# Editing a nanobody against the Fe-S cluster assembly protein HesB

The target, HesB from Amycolatopsis (possibly one domain of it): MFTITESAAEAINQLTAAQDVQVRGGLRMTLSGLPEDGAALSVEITSHPAPGDDVVDAAGTQVFLARETRVRLADKILDARKDVNGHFTFLVANPQ

The starting nanobody: QVQLVESGGGLAKPGGSLRLSCVATGTLTGNNIKGWYRQAPGKDRELVAEISSGRTTNYADSVKGRFTISRDDAKNAVYLQMSDLKSEDTAVYYCNILNFLPSTGPKIADEYWGQGTRVTVSS

Computed backbone of the complex, before any changes:
């Protein structure tokens, strides 16, 4: 199914803590743009899921999937790493 | 969806050279990072070299001066020229692409990996 790595969970925990929403907050994932123009995943830290979101628990954190994104993320891995500036980049990958 | 096809691995003698190639199928955004990682038996996968769309490069200390990364955006390709090969360079080499998506919040990219190509350096 959709998998969240420990690195991604840690990134979400740090980002939600920085925005003071750690109690019920999480990373919300949505699709943006028109399908024929190449709809793109986007992410934001939110204080709670939106109505109709799928809520995914992983390692003490939450990811909120807007309805249209769960099919796109089927069997994907959400990972994260710090860039050279110390900011997190989220990565969507296929399983090895 | 993007798929990566690697080539150029094989057997080399110490001091020899090999050129790895990786061609991506599918469409990438104009903001991407292409690179090579390697994994030797019993070790973690490590970055060898990477190159951004803006041509900023980053190399592992162990390969600086011996390996050169380059990219050809018209062919959707990234290359690793390996020179002065050593036995320590023996590993499976993996092509990696981070294809950044437009974002106003935290950065997000699709990450793609190749199947890996084996490089063996033996005397």
């Amino acid at each position: 199914m959709f998998t969240i790595t420990e690195s991604a969970a840690e990134a979400i925990n740090q980002l939600t803590a920085a925005q003071d929403v750690q109690v019920r907050g999480g990373l919300r994932m949505t699709l943006s743009g028109l399908p024929e123009d190449g709809a793109a995943l986007s992410v934001e830290i939110t204080s709670h899921p939106a109505p109709g979101d799928d809520v995914v628990d992983a390692a003490g954190t939450q990811v909120f999937l807007a309805r249209e994104t769960r099919v796109r993320l089927a069997d994907k891995i959400l990972d994260a790493r710090k860039d050279v500036n110390g900011h997190f980049t989220f990565l969507v990958a296929n399983p090895q | 969806q993007v798929q990566l096809v690697e080539s150029g691995g094989g057997l080399a003698k110490p001091g020899g050279s090999l050129r790895l190639s990786c061609v991506a199928t599918g469409t990438l955004t104009g903001n991407n990072i292409k690179g090579w990682y390697r994994q030797a038996p019993g070790k973690d996968r490590e970055l060898v070299a990477e190159i951004s769309s803006g041509r900023t490069t980053n190399y592992a200390d162990s390969v600086k001066g011996r390996f050169t990364i380059s990219r050809d955006d018209a062919k959707n390709a990234v290359y690793l020229q390996m020179s002065d090969l050593k036995s320590e360079d023996t590993a499976v080499y993996y092509c990696n692409i981070l294809n950044f998506l437009p974002s106003t919040g935290p950065k997000i990219a699709d990450e793609y990996w190749g199947q890996g190509t084996r490089v063996t350096v033996s005397s």

The site lay mainly on HesB's strands, around Leu41, Val43 and Thr89 through Val92. The nanobody met it with CDR3, whose Lys107, Ala109 and Glu111 formed backbone hydrogen bonds with the target's Phe90 and Val92, much like an added β-strand. Nanobody residues are numbered sequentially, not by an antibody scheme, and the substitutions were in CDR3 unless noted.

All structures and binding outcomes here were computed, and none was measured.

## Step 1: L98W/P106N

The L98W/P106N mutant was predicted to bind far less avidly than the starting design. Leu98 had rested on the target's Leu91, and Pro106 on Val43 and Phe90. With a bulky ring at one position and a polar amide at the other, no reliable complex emerged, though either could have been responsible.

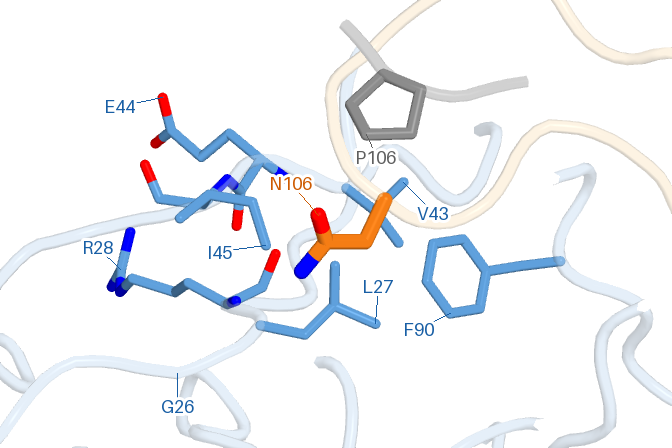
P106N laid onto the earlier pose near HesB's Val43 and Phe90, with the old side chain gray, the new one orange and target residues blue. The close-ups each come from a single predicted structure, whose polar contacts are dashed; the discussion ignores those that don't recur across predictions.

## Step 2: P106W

Modelling said P106W greatly weakened the interface. Proline's contacts with the target's Val43 and Phe90 gave way to an uncertain pose. Tryptophan is also hydrophobic, so the position probably depended on proline's compact shape or backbone restraint.

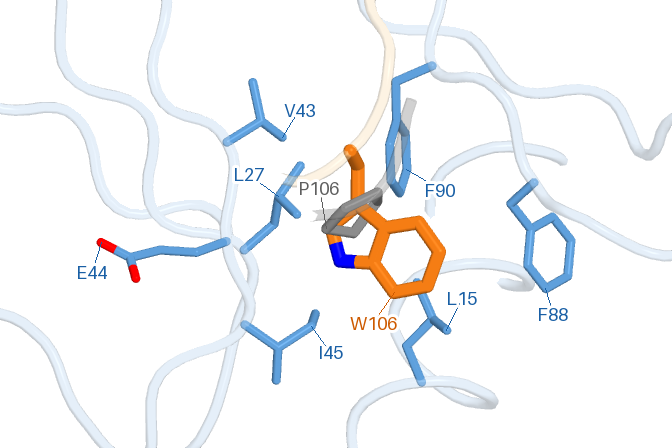
P106W near HesB's Leu15, Val43 and Phe90.

## Step 3: P106T

For P106T, the computed consequence was a large loss. Threonine is close to proline in size, yet the nanobody could not be placed reliably against the target's Val43 and Phe90. Being small was apparently not enough.

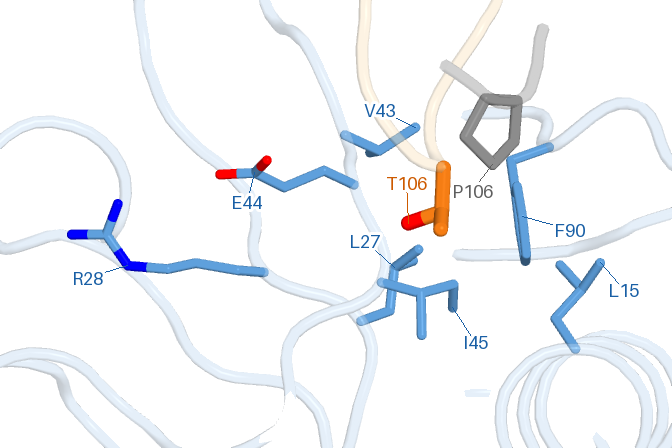
P106T laid onto the earlier pose beside HesB's Val43 and Phe90.

## Step 4: E50Q/I108R

The E50Q/I108R mutant was expected to bind much less tightly than the starting design, and had no dependable pose. Glu50, in CDR2, had made no steady contact, whereas Ile108 had nestled among the target's Val43, Phe90 and Val92. A charge in that greasy patch was the likelier culprit, though it was not tested alone.

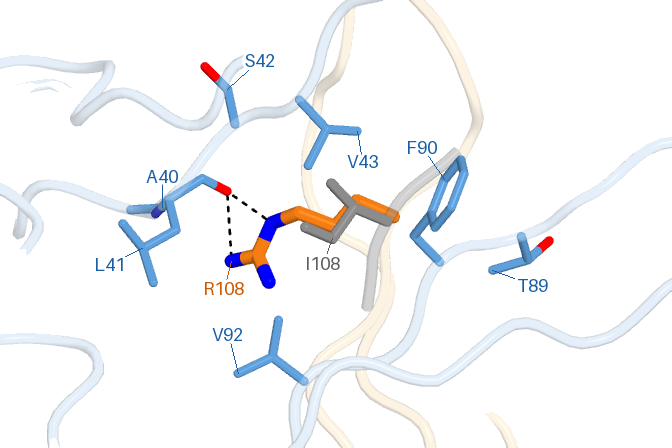
I108R among HesB's Val43, Phe90 and Val92.

## Step 5: K107L/A109W

According to the model, K107L/A109W severely weakened the interface and left the pose unresolved. Lys107 had leaned on the target's Thr89, and both original residues had joined the backbone pairing. Removing a charge or crowding that pairing with tryptophan might explain the result.

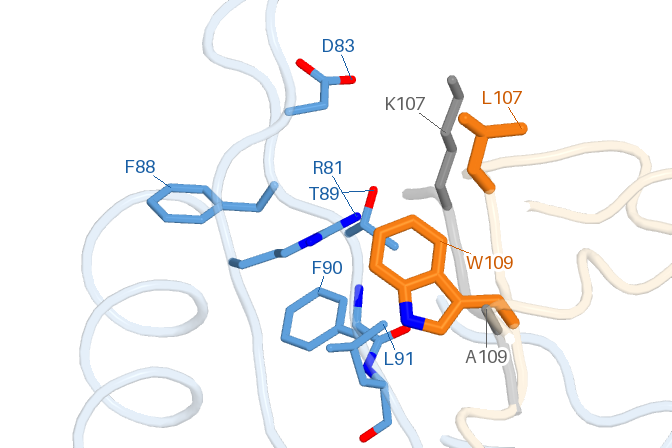
K107L/A109W laid onto the earlier pose along HesB's Thr89, Phe90 and Leu91.

## Step 6: S103G/I108M

S103G/I108M brought a large predicted loss, with no credible binding arrangement. Ser103 had only grazed the target's Val43, while Ile108 had sat in the hydrophobic patch. Glycine loosens a backbone and methionine is more flexible than branched isoleucine, so either may have unsettled the loop.

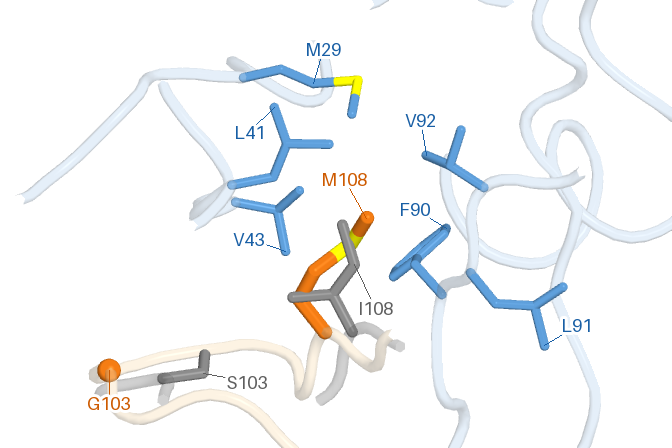
S103G/I108M in a close-up that includes HesB's Val43, Phe90 and Val92.

## Step 7: D110Q/E111N

The D110Q/E111N mutant was predicted to bind far more weakly than the starting design. Gln110, like the aspartate before it, only brushed the target. Asn111 kept the backbone bond to HesB's Val92 but lost glutamate's packing against Leu91. The shorter side chain may have mattered, as may the removal of both negative charges.

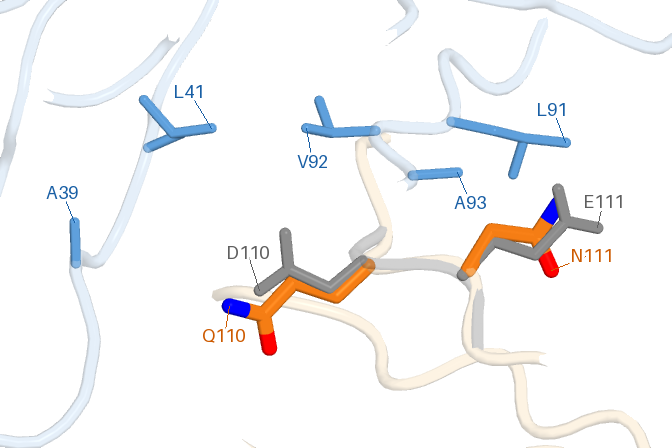
D110Q/E111N near HesB's Ala39, Leu91 and Val92.

## Step 8: P106F/E111W

Modelling said P106F/E111W weakened the interface sharply. Phe106 retained proline's partners, reached the target's Leu15, Glu44 and Ile45, and formed a backbone bond with Val43. Trp111 added Asp79 to the old contacts. The pose shifted, giving the nanobody's Glu50 a salt bridge to HesB's Arg81 while its Leu101 left HesB's Leu41. The rings may have won their contacts by displacing a better fit.

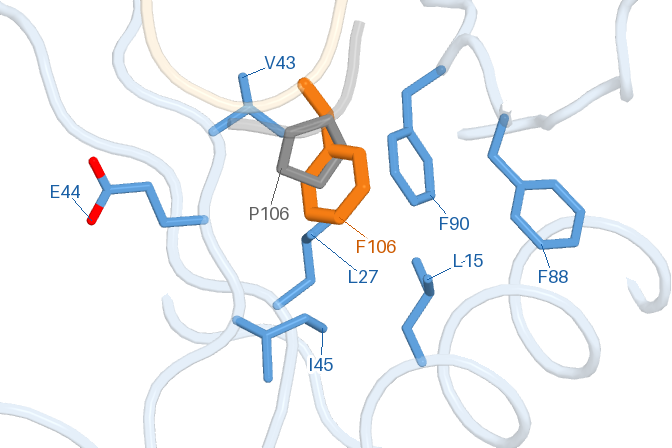
P106F near HesB's Leu15, Val43, Ile45 and Phe90.

## Step 9: L101K/K107Q

The computed effect of L101K/K107Q was a clear loss. Lys101 still touched the target's Leu41, and Gln107 kept both the Thr89 packing and the backbone bond to Phe90. The contacts did not explain the drop, although lysine is generally a poorer partner for leucine than another leucine.

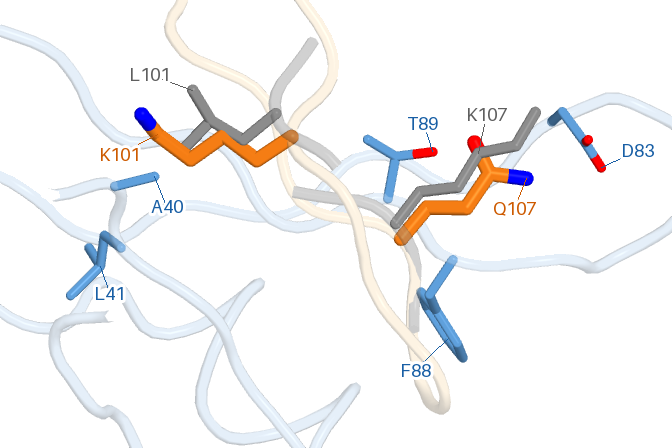
L101K/K107Q near HesB's Leu41, Asp83 and Thr89.

## Step 10: L98E

The L98E mutant was expected to bind more avidly than the starting design. Glu98 preserved leucine's contact with the target's Leu91 and also lay against Arg81, forming a salt bridge. Glutamate seemed to suit both neighbors, offering a short hydrocarbon stem and a negative tip. L98E was carried forward as the best design so far.

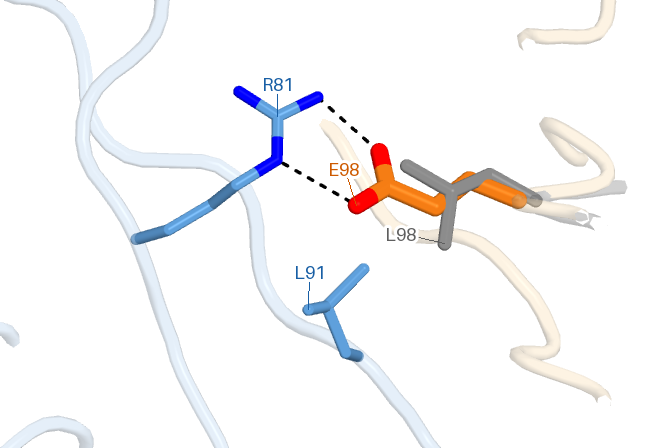
L98E beside HesB's Arg81 and Leu91.

## Step 11: F100M

In the model, F100M left the interface about as strong as in the L98E design. Phe100 had skimmed the target's Arg81 and Thr89. Flexible methionine settled against Thr89, and the nanobody's Pro106 picked up HesB's Leu15. These contacts brought no evident benefit, so phenylalanine stayed.

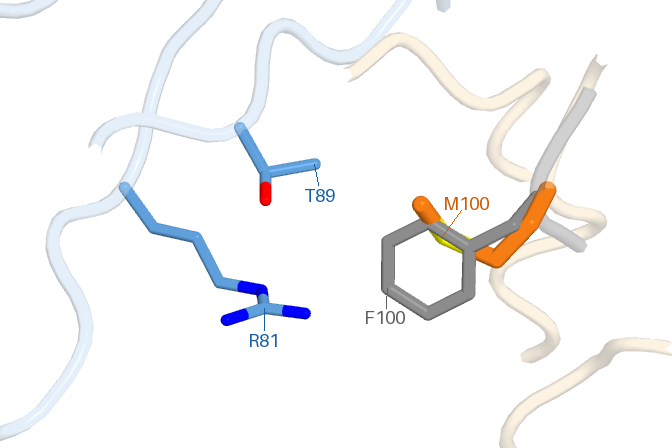
F100M near HesB's Arg81 and Thr89.

## Step 12: F100W

F100W produced a large predicted loss against the best design so far. Tryptophan gave up even phenylalanine's light touch on the target's Arg81 and Thr89. Such faint contacts hardly account for the drop, so the larger ring may have been awkward for the loop to accommodate.

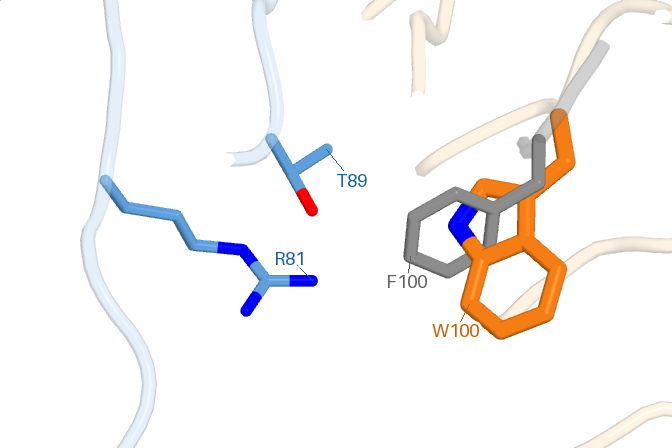
F100W with HesB's Arg81 and Thr89.

## Step 13: L101R/A109Y

The L101R/A109Y mutant was predicted to bind much less avidly than the best design so far, with no trustworthy pose. It replaced the leucine touching the target's Leu41 with a charged residue, and the alanine paired with Phe90 and Val92 with a large ring. Both echoed earlier losses, but neither was isolated.

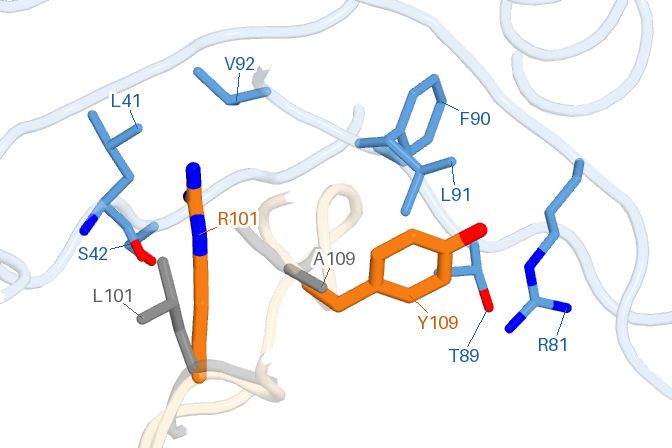
L101R/A109Y laid onto the earlier pose near HesB's Leu41, Phe90 and Val92.

## Step 14: T27I

Modelling said T27I left the interface essentially intact. Thr27, in CDR1, had just reached the target's Asp37, and isoleucine made no lasting contact. This peripheral position seemed to contribute little, and the substitution was not kept.

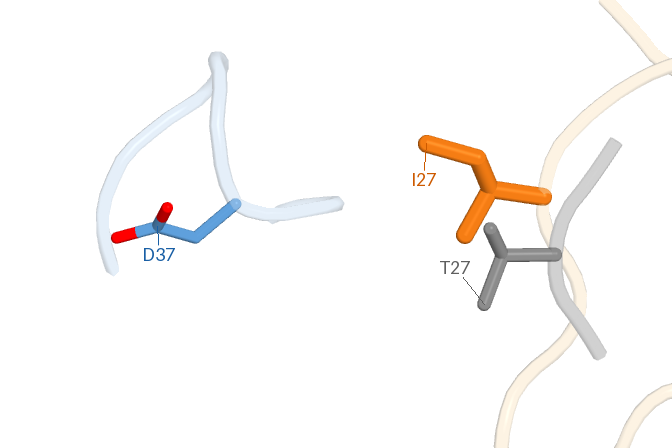
T27I near HesB's Asp37.

## Step 15: T104P/D110E

For T104P/D110E, the computed consequence was a gain over the L98E design. Thr104 had made no steady contact, and Pro104 lightly met the target's Ser42. Glu110, like aspartate, only brushed Arg72 and Val92. Elsewhere, the nanobody's Ser103 gained a hydrogen bond to HesB's Ser42, while its Ile108 lost touch with Leu41.

Proline may have steadied the loop in a shape that presented Ser103, but the substitutions were not separated. Both joined L98E in the best design so far.

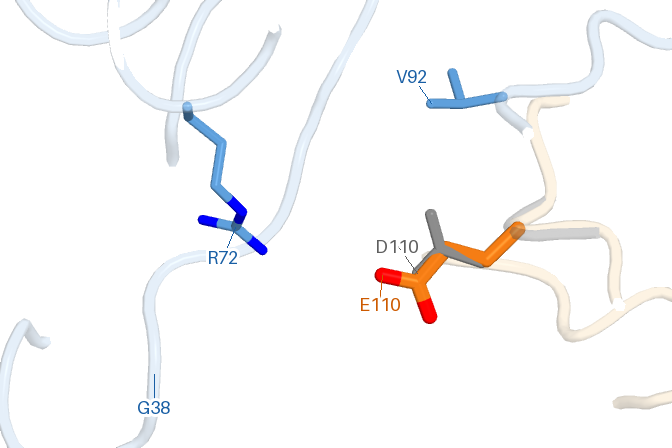
D110E near HesB's Arg72 and Val92.

## Step 16: P106S

The P106S mutant was expected to bind far less tightly than the best design so far. Serine kept contact with the target's Phe90 and made a backbone bond to Val43, but lost proline's packing against Leu15 and Val43. The nanobody's Ile108 regained HesB's Leu41, while its Ser103 lost the bond to Ser42. Proline's ring probably both filled the patch and organized the loop.

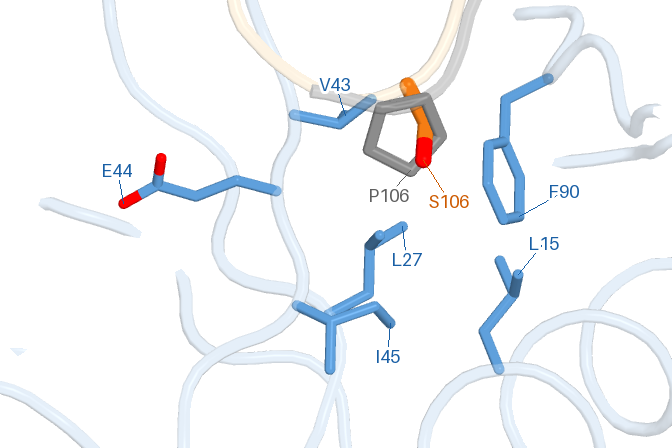
P106S near HesB's Leu15, Val43 and Phe90.

## Step 17: F100W

Tried on the newer design, F100W plainly weakened the modelled interface. Here both phenylalanine and tryptophan rested on the target's Thr89. The nanobody's Pro106 gained contact with HesB's Glu44, but its Lys107 lost a salt bridge to Asp83. Again the extra bulk may have disturbed the loop, and phenylalanine stayed.

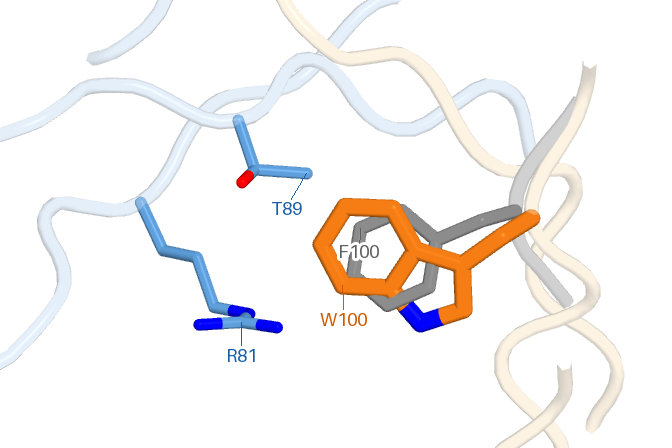
F100W in the newer design, near HesB's Arg81 and Thr89.

## The final design

The best design overall carried L98E/T104P/D110E. It had a confidently modelled interface and was predicted to bind far better than the start.

Its sequence: QVQLVESGGGLAKPGGSLRLSCVATGTLTGNNIKGWYRQAPGKDRELVAEISSGRTTNYADSVKGRFTISRDDAKNAVYLQMSDLKSEDTAVYYCNIENFLPSPGPKIAEEYWGQGTRVTVSS

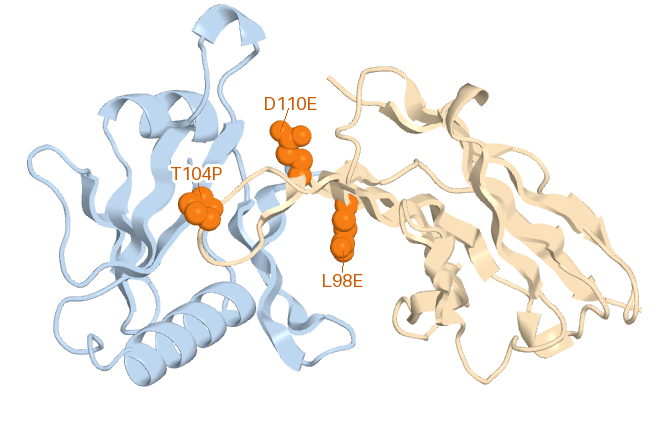
The final complex, with HesB pale blue, the nanobody pale orange and the side chains that differ from the start as orange spheres.

## What HesB wants from a binder

The predictions favored a CDR3 that paired its backbone with the target's Phe90 and Val92 through Lys107, Ala109 and Glu111. Compact hydrophobic side chains supported that pairing: Pro106 against HesB's Leu15, Val43 and Phe90, Ile108 against Val43, Phe90 and Val92, and Leu101 against Leu41. Every variant lacking Pro106 fared far worse.

Around this core, the models favored complementary polar groups. Glu98 bridged to the target's Arg81 while touching Leu91, and was the only improvement traced to a single substitution. Lys107 paired with HesB's Asp83 and Ser103 with its Ser42, while Pro104 and Glu110 earned credit only together.

The predictions argued against tryptophan at nanobody position 100, where phenylalanine and methionine did about equally well. More tentatively, since these came in paired substitutions, they disfavored positive charge at 101 or 108, large rings at 109, and asparagine or tryptophan at 111. Extra contacts alone did not make a better predicted binder, and preserving the loop's fit appeared to matter more.